# Tuning a helical minibinder against an HxlR-type protein

The target is an HTH hxlR-type domain-containing protein from the Terrabacteria group.

Target sequence: MKKLIVFTDEDCPIRYACHAIQGKWKLPVIYVLCENGTLRYNELKKALGVTNVMLSNTLKEMEEEGLVIRRQYNEIPPRVDYSLTEISMMLLPVIKEFSVWGEFLMEHERANSNSKSNNHQDDASTSANEETVITKESIS

Starting binder: NNKIENYREMLEKLERMIDRAERKAKRKLSKKELKRLYKYVRLLKRTAEVLIEQIEKQGDDSEEYKRLLRFAIRLRRRAQRLMEKLERKIRQ

Predicted complex (target, then binder):
């Protein structure tokens, strides 16, 4: 007999985990720090391709939640570094598999888009080397 | 260089986490606490496995990378042995 899965706040680790990493950029920050180790703010910004506001807010939240360590060095010019906490390092195998799943999801979306295009272009596609033909109506 | 130091820092952090888990395993723990510790150590072992893979991907035969790899493999081995010990205690 199979039990119904019931989510409650007190006994649901998956809901707690989802809350802890919610938002667009927390997992990518952890991933980038896992791959590169300690990084400066601008290195993180470059690696993620995000605005200053988005990154600054994300890092502030992550520091408050204990997901990253922020260290400011009193140098000239001042330096600020970010690194992972121990609990964030435990996410490394999870993020690896999540990234793998993301790769398959990207391929799934690409195949769906190509299938729609191919249905409209039946015999017209004589150049079989164009998989990326994604018709936006008039934009090319 | 910078990647070697980054891997070293991560492995040293992992070592400390495994050290603490080994010490906790020597205490009297309830079955619930043993199962929780087992899950924790399993995650540490998987973390070591990912670091091994990342270090191997560098494809560098330098002595520094070889030392990092040996270090990561030792940590995986320690975590595996601790998991086996905890399993035996849970069955008791």
């Amino acid at each position: 007999m199979k039990k119904l899965i019931v989510f409650t706040d007190e006994d649901c680790p998956i809901r707690y985990a989802c809350h802890a990493i919610q938002g667009k950029w927390k997992l990518p920050v952890i991933y980038v720090l896992c791959e590169n180790g300690t990084l400066r703010y601008n290195e993180l910004k470059k690696a993620l391709g995000v605005t200053n506001v988005m990154l600054s807010n994300t890092l502030k939240e992550m520091e408050e939640e204990g997901l990253v360590i922020r260290r400011q060095y009193n140098e000239i010019p001042p330096r600020v570094d970010y690194s992972l906490t121990e609990i964030s390092m435990m996410l490394l195998p999870v993020i690896k598999e999540f990234s793998v799943w993301g790769e398959f999801l990207m391929e799934h979306e690409r195949a769906n888009s190509n299938s729609k295009s191919n249905n409209h272009q039946d015999d017209a596609s004589t150049s079989a080397n164009e998989e990326t033909v994604i018709t936006k109506e008039s934009i090319s | 260089n910078n990647k070697i130091e980054n891997y070293r820092e991560m492995l040293e952090k992992l070592e400390r986490m495994i050290d603490r888990a080994e010490r906790k395993a020597k205490r009297k723990l309830s079955k619930k606490e043993l199962k929780r510790l087992y899950k924790y150590v399993r995650l540490l072992k998987r973390t070591a496995e990912v670091l091994i893979e990342q270090i191997e991907k560098q494809g560098d035969d330098s002595e520094e990378y070889k030392r990092l790899l040996r270090f990561a493999i030792r940590l995986r081995r320690r975590a595996q042995r601790l998991m086996e010990k905890l399993e035996r205690k849970i069955r008791q």

All structures and affinities here are computer predictions rather than measurements.

## Binder helices 1 and 2

Step 1 makes four substitutions in the binder: Tyr7→Phe, Lys13→Val, Thr47→Ser and Gln54→Ala. Tyr7 has no steady target contact, Lys13 rests on target Met89, Thr47 touches target Leu92, and Gln54 hydrogen-bonds to target Glu35. Predicted affinity is higher, and this design becomes the parent for the next step.

Ser47 keeps the Leu92 contact and adds a hydrogen bond to the target backbone at Met89, perhaps because a smaller side chain lets the hydroxyl approach. Phe7 reaches target Glu35 and Asn36, Ala54 rests on Glu35, and Val13 only grazes the target. No single substitution can claim the gain.

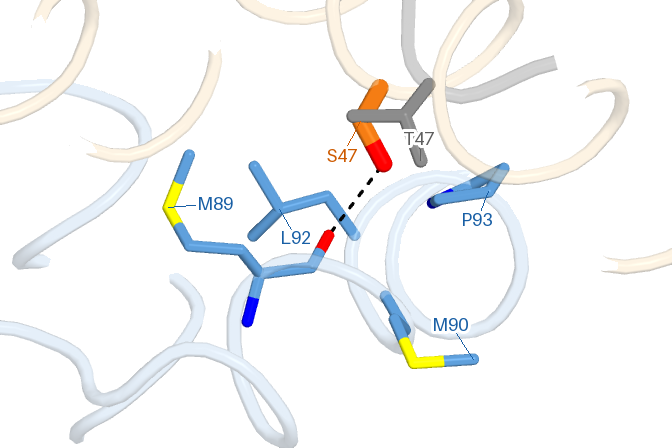
Thr47→Ser beside target Met89, Met90, Leu92 and Pro93, with the old side chain gray, the new one orange and the target blue. Throughout, dashed lines are the polar contacts of just the one model drawn; the discussion ignores those that don't recur across predictions.

Step 2 tries Asn6→Ser, Phe7→Lys, Arg20→Leu and Leu51→Ile. Asn6 hydrogen-bonds to the backbone of target Thr38, Phe7 lies on target Glu35 and Asn36, Arg20 forms a salt bridge with target Glu86, and Leu51 touches target Leu92. Predicted affinity is far lower, and the parent stays. The variant cannot be placed reliably, possibly because polar anchors at both ends of helix 1 change together.

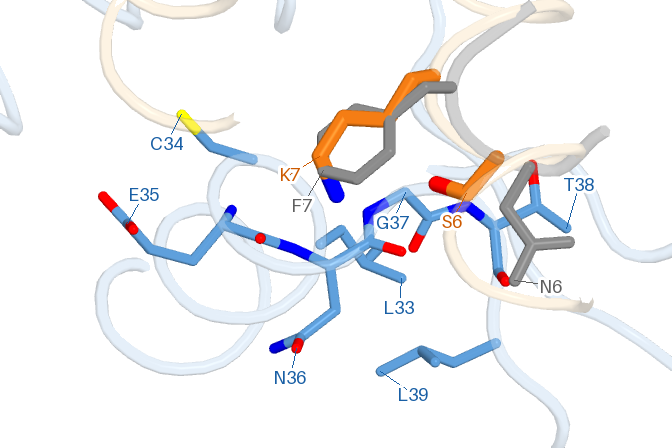
Asn6→Ser and Phe7→Lys, overlaid on the parent's pose, beside target residues Leu33 through Leu39.

## Around target Glu86, Met90 and Pro93

Step 3 pairs Tyr40→Lys with Arg46→Gly, replacing residues that lie against target Met90 and Pro93, respectively. The pair gives higher predicted affinity and is carried forward. Lys40 still touches Met90, while Gly46 hardly reaches Pro93. The contacts do not explain the gain, though shedding bulk may help helix 2 settle.

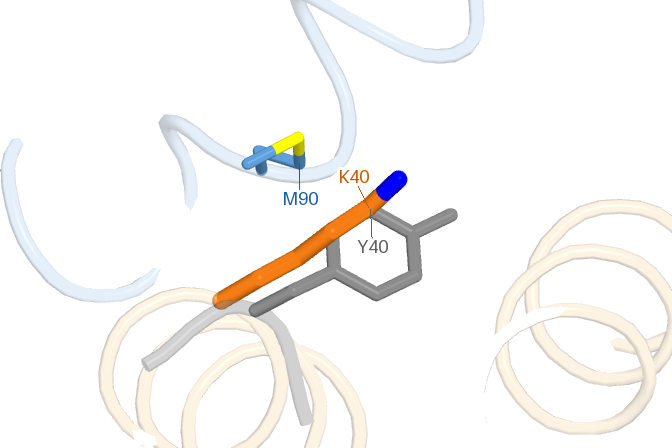
Tyr40→Lys beside target Met90.

Step 4 brings Arg20→Lys, at the salt bridge to target Glu86, and Arg77→Gln, away from the interface. Predicted affinity is essentially unchanged, so the parent is kept. Lys20 preserves the bridge, suggesting that either long, positive side chain serves.

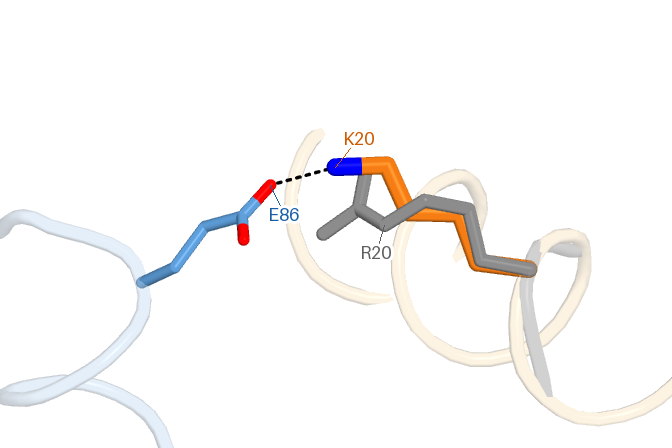
Arg20→Lys beside target Glu86.

Step 5 changes the same bridging residue by Arg20→Met and adds Leu44→Met, where the leucine brushes target Met90. Predicted affinity is much lower, and both are dropped. Neither methionine holds a steady contact. Losing the charge opposite Glu86 is the likeliest cause, since methionine has length but cannot form a salt bridge.

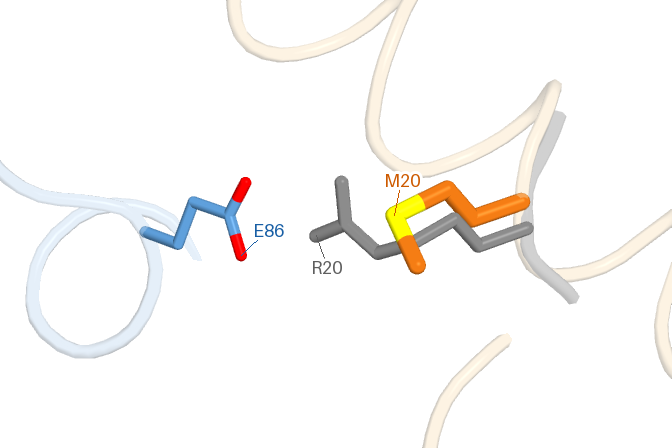
Arg20→Met beside target Glu86.

## Around target Cys34 and Leu92

Step 6 combines Asn6→Glu and Val50→Thr. Asn6 bonds to the backbone of target Thr38, and Val50 sits among target Cys34, Leu92 and Lys96. The result is far lower predicted affinity, leaving the parent in place.

Glu6 stays near target Gly37 and Thr38 but loses the hydrogen bond; unlike an amide, its carboxylate cannot donate one. Thr50 retains only Leu92, and its hydroxyl may suit this largely nonpolar patch poorly. Binder Glu9 also loses a salt bridge to target Arg71.

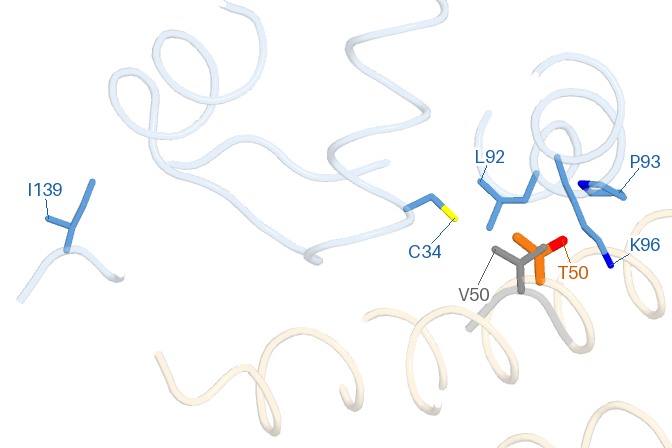
Val50→Thr beside target Cys34, Leu92, Pro93, Lys96 and Ile139.

Step 7 introduces Arg36→Tyr, Ala54→Leu and Leu68→Ala. Of the old residues, only Ala54 touches the target, at Glu35. Predicted affinity is higher, making this the new parent. Leu54 reaches target Cys34 as well as Glu35, while the other two remain out of contact. Added nonpolar packing is the probable benefit, although it is not tested alone.

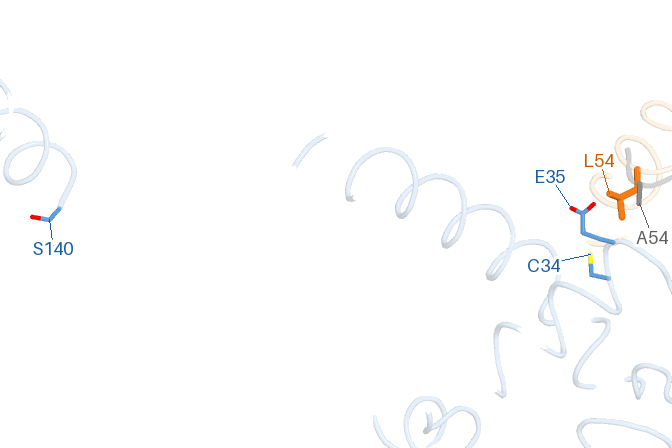
Ala54→Leu beside target Cys34, Glu35 and Ser140.

## Along the target helix from Glu86 to Lys96

Step 8 makes Glu9→Arg, Lys40→Arg, Leu43→Phe and Glu53→Val. Glu9 hydrogen-bonds to target Thr38, Lys40 touches target Met90, Leu43 skims target Met90, Pro93 and Val94, and Glu53 pairs with target Lys96. Predicted affinity ends up far lower, so none is kept. No dependable binding pose emerges. Valine cannot maintain the salt bridge, but charge reversal at position 9 or crowding at 43 could also matter.

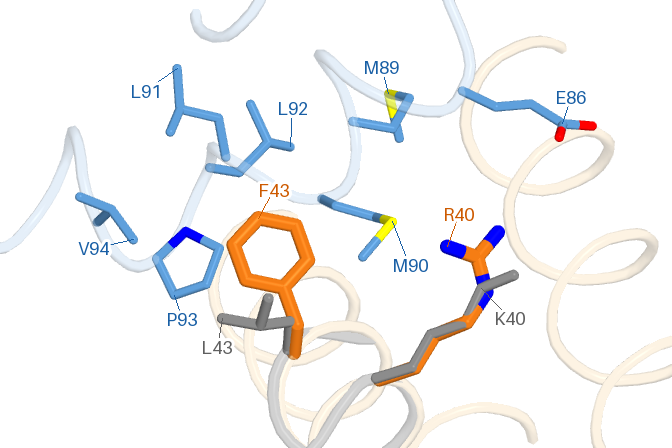
Leu43→Phe and Lys40→Arg, overlaid on the parent's pose, beside target Glu86 and Met89 through Val94.

Step 9 tests Asp19→Arg, Arg23→Lys, Gly46→Arg and Arg81→Lys. Only Gly46 meets the target, faintly, at Pro93. Predicted affinity is lower, and the parent stands. Arg46 regains its contact with Pro93, but binder Ser47 loses target Leu92. Together with step 3, this suggests that arginine here hinders the seating of helix 2, though neither step isolates it.

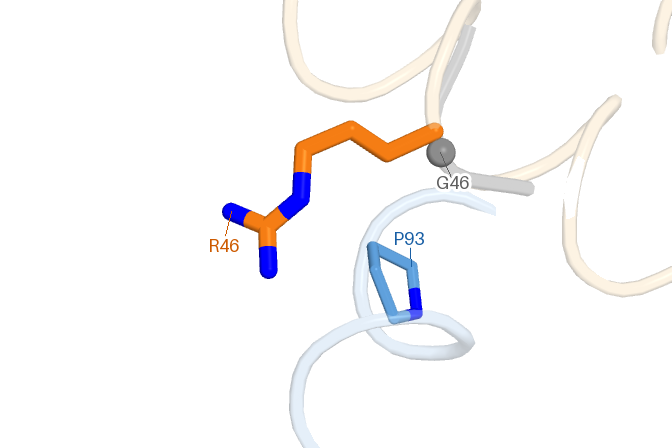
Gly46→Arg beside target Pro93.

## The target segment from Cys34 to Thr38

Step 10 applies Met10→Leu, Gln80→Lys and Leu86→Ile. Met10 spans target Gly37 and Met89, while the other two lie off the interface in binder helix 3. The trio has lower predicted affinity and is set aside. Leu10 keeps Met89 but trades Gly37 for target Cys34, and binder Asn6 loses its bond to target Thr38. Branched leucine may fit this space less well than flexible methionine.

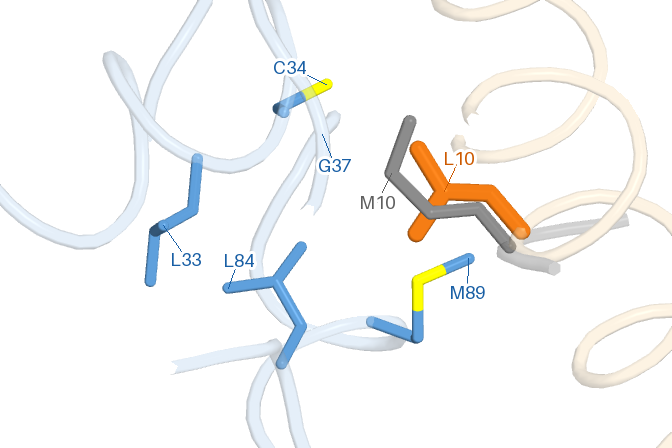
Met10→Leu beside target Leu33, Cys34, Gly37, Leu84 and Met89.

Step 11 couples Arg20→Ile, at the bridge to target Glu86, with Leu54→Phe, where leucine covers target Cys34 and Glu35. Predicted affinity is much lower, and the parent remains. Phe54 keeps both contacts, whereas Ile20 makes none. The missing salt bridge is again the main suspect, though the ring's bulk may contribute.

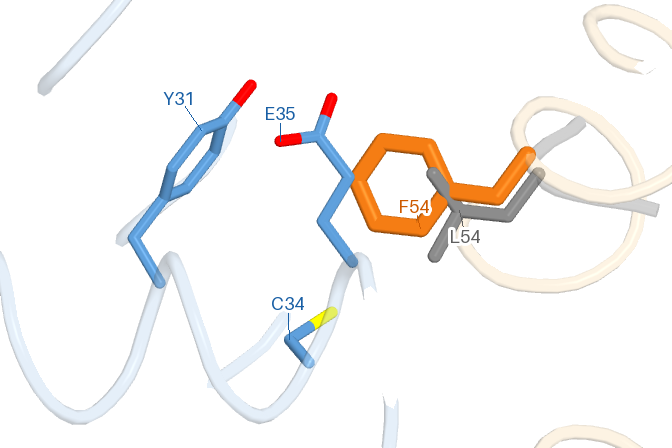
Leu54→Phe beside target Tyr31, Cys34 and Glu35.

Step 12 makes Gln58→His, Arg77→Gln and Gln92→Ala, all at positions without steady target contacts. Predicted affinity stays about level, and the parent is retained. His58 gains a hydrogen bond to target Glu35, but a bond at the interface edge may do little more than replace one with water.

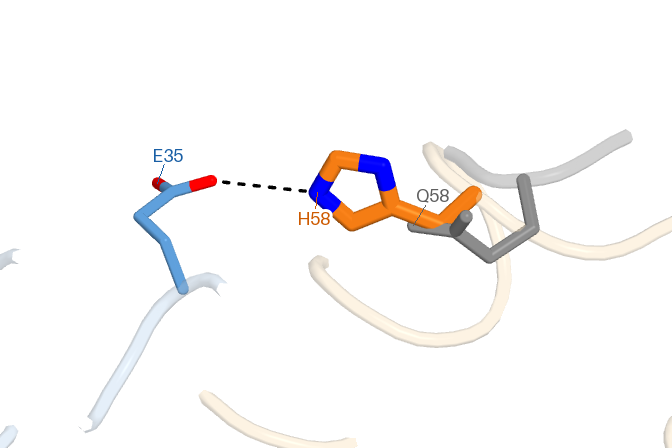
Gln58→His beside target Glu35.

Step 13 tries Asn6→Gln and Phe7→Ile. In this parent, Asn6 bonds to the target backbone at both Asn36 and Thr38, and Phe7 grazes target Glu35. Predicted affinity comes out lower, so neither is adopted. Gln6 keeps only the Thr38 bond, Ile7 loses contact, and binder Leu54 slips off target Cys34. The longer amide probably matches the loop's geometry less well.

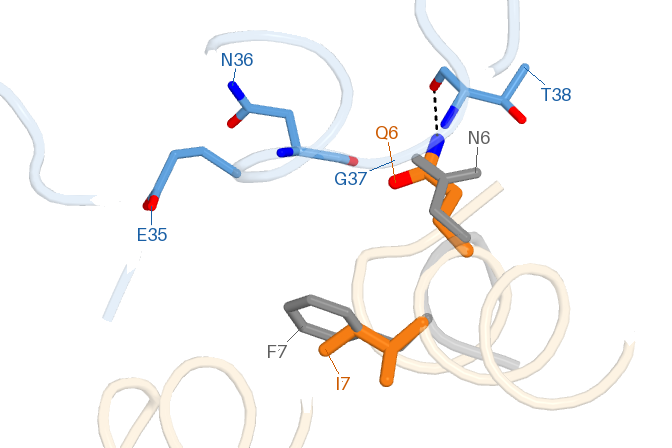
Asn6→Gln and Phe7→Ile beside target Glu35, Asn36, Gly37 and Thr38.

Step 14 takes Met10→Leu and Gln80→Lys without the third substitution of step 10. Met10 lies on target Gly37 and Met89, and Gln80 has no target partner. Predicted affinity is lower, and the parent holds.

This time Leu10 keeps both contacts and adds target Cys34, so lost contacts do not explain the result. Leu86→Ile is not needed for the decline. Leucine's shape remains a plausible cause, but Lys80 accompanies it both times.

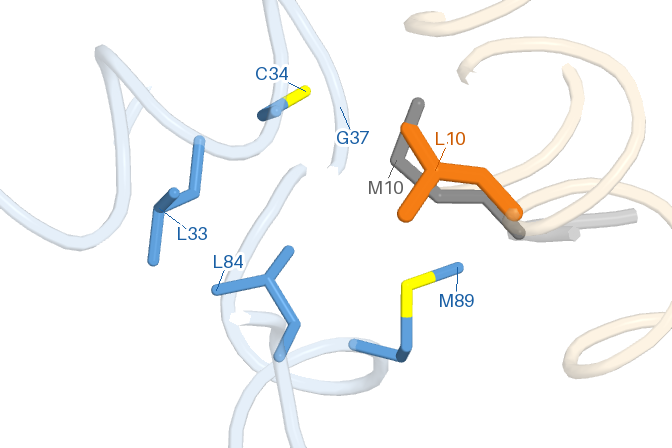
Met10→Leu with target Leu33, Cys34, Gly37, Leu84 and Met89.

## Target Met89, Met90 and Glu35

Step 15 combines Lys3→His, Met17→Lys, Leu43→Ile and Ser47→Trp. Lys3 hydrogen-bonds to target Asn36, and Met17 rests on target Glu86 and Met90. Leu43 lightly touches target Met90, Pro93 and Val94, while Ser47 bonds to the target's Met89 backbone and contacts its Leu92.

Predicted affinity is far lower, and all four are discarded. The model finds no trustworthy placement. Tryptophan is probably too large for serine's site, although the other substitutions may share the blame.

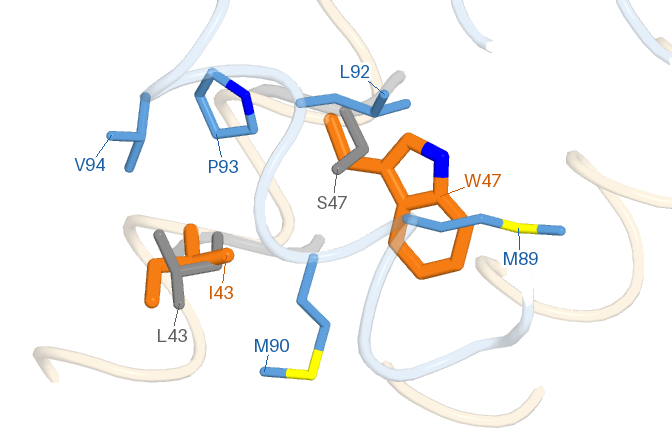
Ser47→Trp and Leu43→Ile, overlaid on the parent's pose, beside target Met89, Met90, Leu92, Pro93 and Val94.

Step 16 makes Leu43→Tyr, at the light contact with target Met90, Pro93 and Val94, and Leu54→Gln, over target Cys34 and Glu35. Much lower predicted affinity follows, and the parent is kept. Tyr43 rests on Met90, and Gln54 hydrogen-bonds to Glu35 but gives up Cys34. Nonpolar packing may be worth more than that bond, or the ring at 43 may crowd the interface.

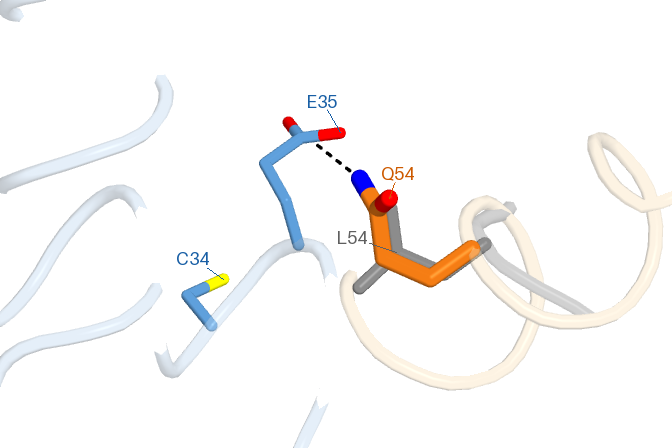
Leu54→Gln beside target Cys34 and Glu35.

## The whole interface

The best design is the one from step 7, with a confidently modelled interface and far higher predicted affinity than the start. It carries Tyr7→Phe, Lys13→Val, Arg36→Tyr, Tyr40→Lys, Arg46→Gly, Thr47→Ser, Gln54→Leu and Leu68→Ala.

Final binder: NNKIENFREMLEVLERMIDRAERKAKRKLSKKELKYLYKKVRLLKGSAEVLIELIEKQGDDSEEYKRALRFAIRLRRRAQRLMEKLERKIRQ

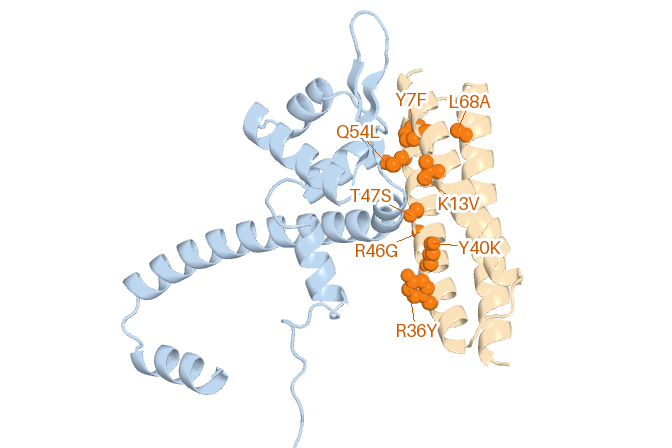
The final complex, with the target pale blue, the binder pale orange and side chains that differ from the start as orange spheres.

The predictions favor a nonpolar center ringed by polar anchors. In the center, binder Met10 and Met17 cover target Met89 and Met90, Val50 and Leu51 meet target Leu92, and Leu54 reaches target Cys34. Small side chains are favored at binder positions 46 and 47, with Ser47 bonding to the target backbone.

Around the center, the predictions favor arginine or lysine at binder position 20 opposite target Glu86, and asparagine at 6 against the target backbone at Asn36 and Thr38. Binder Glu9, Glu53 and Lys57 complete the rim by pairing with target Thr38, Lys96 and Glu35, respectively.

They argue against an uncharged residue at binder position 20, leucine at 10, aromatic bulk at 43 or 47, and polar replacements at 50 or 54. Each of these appears only alongside other substitutions, so its individual cost is inferred.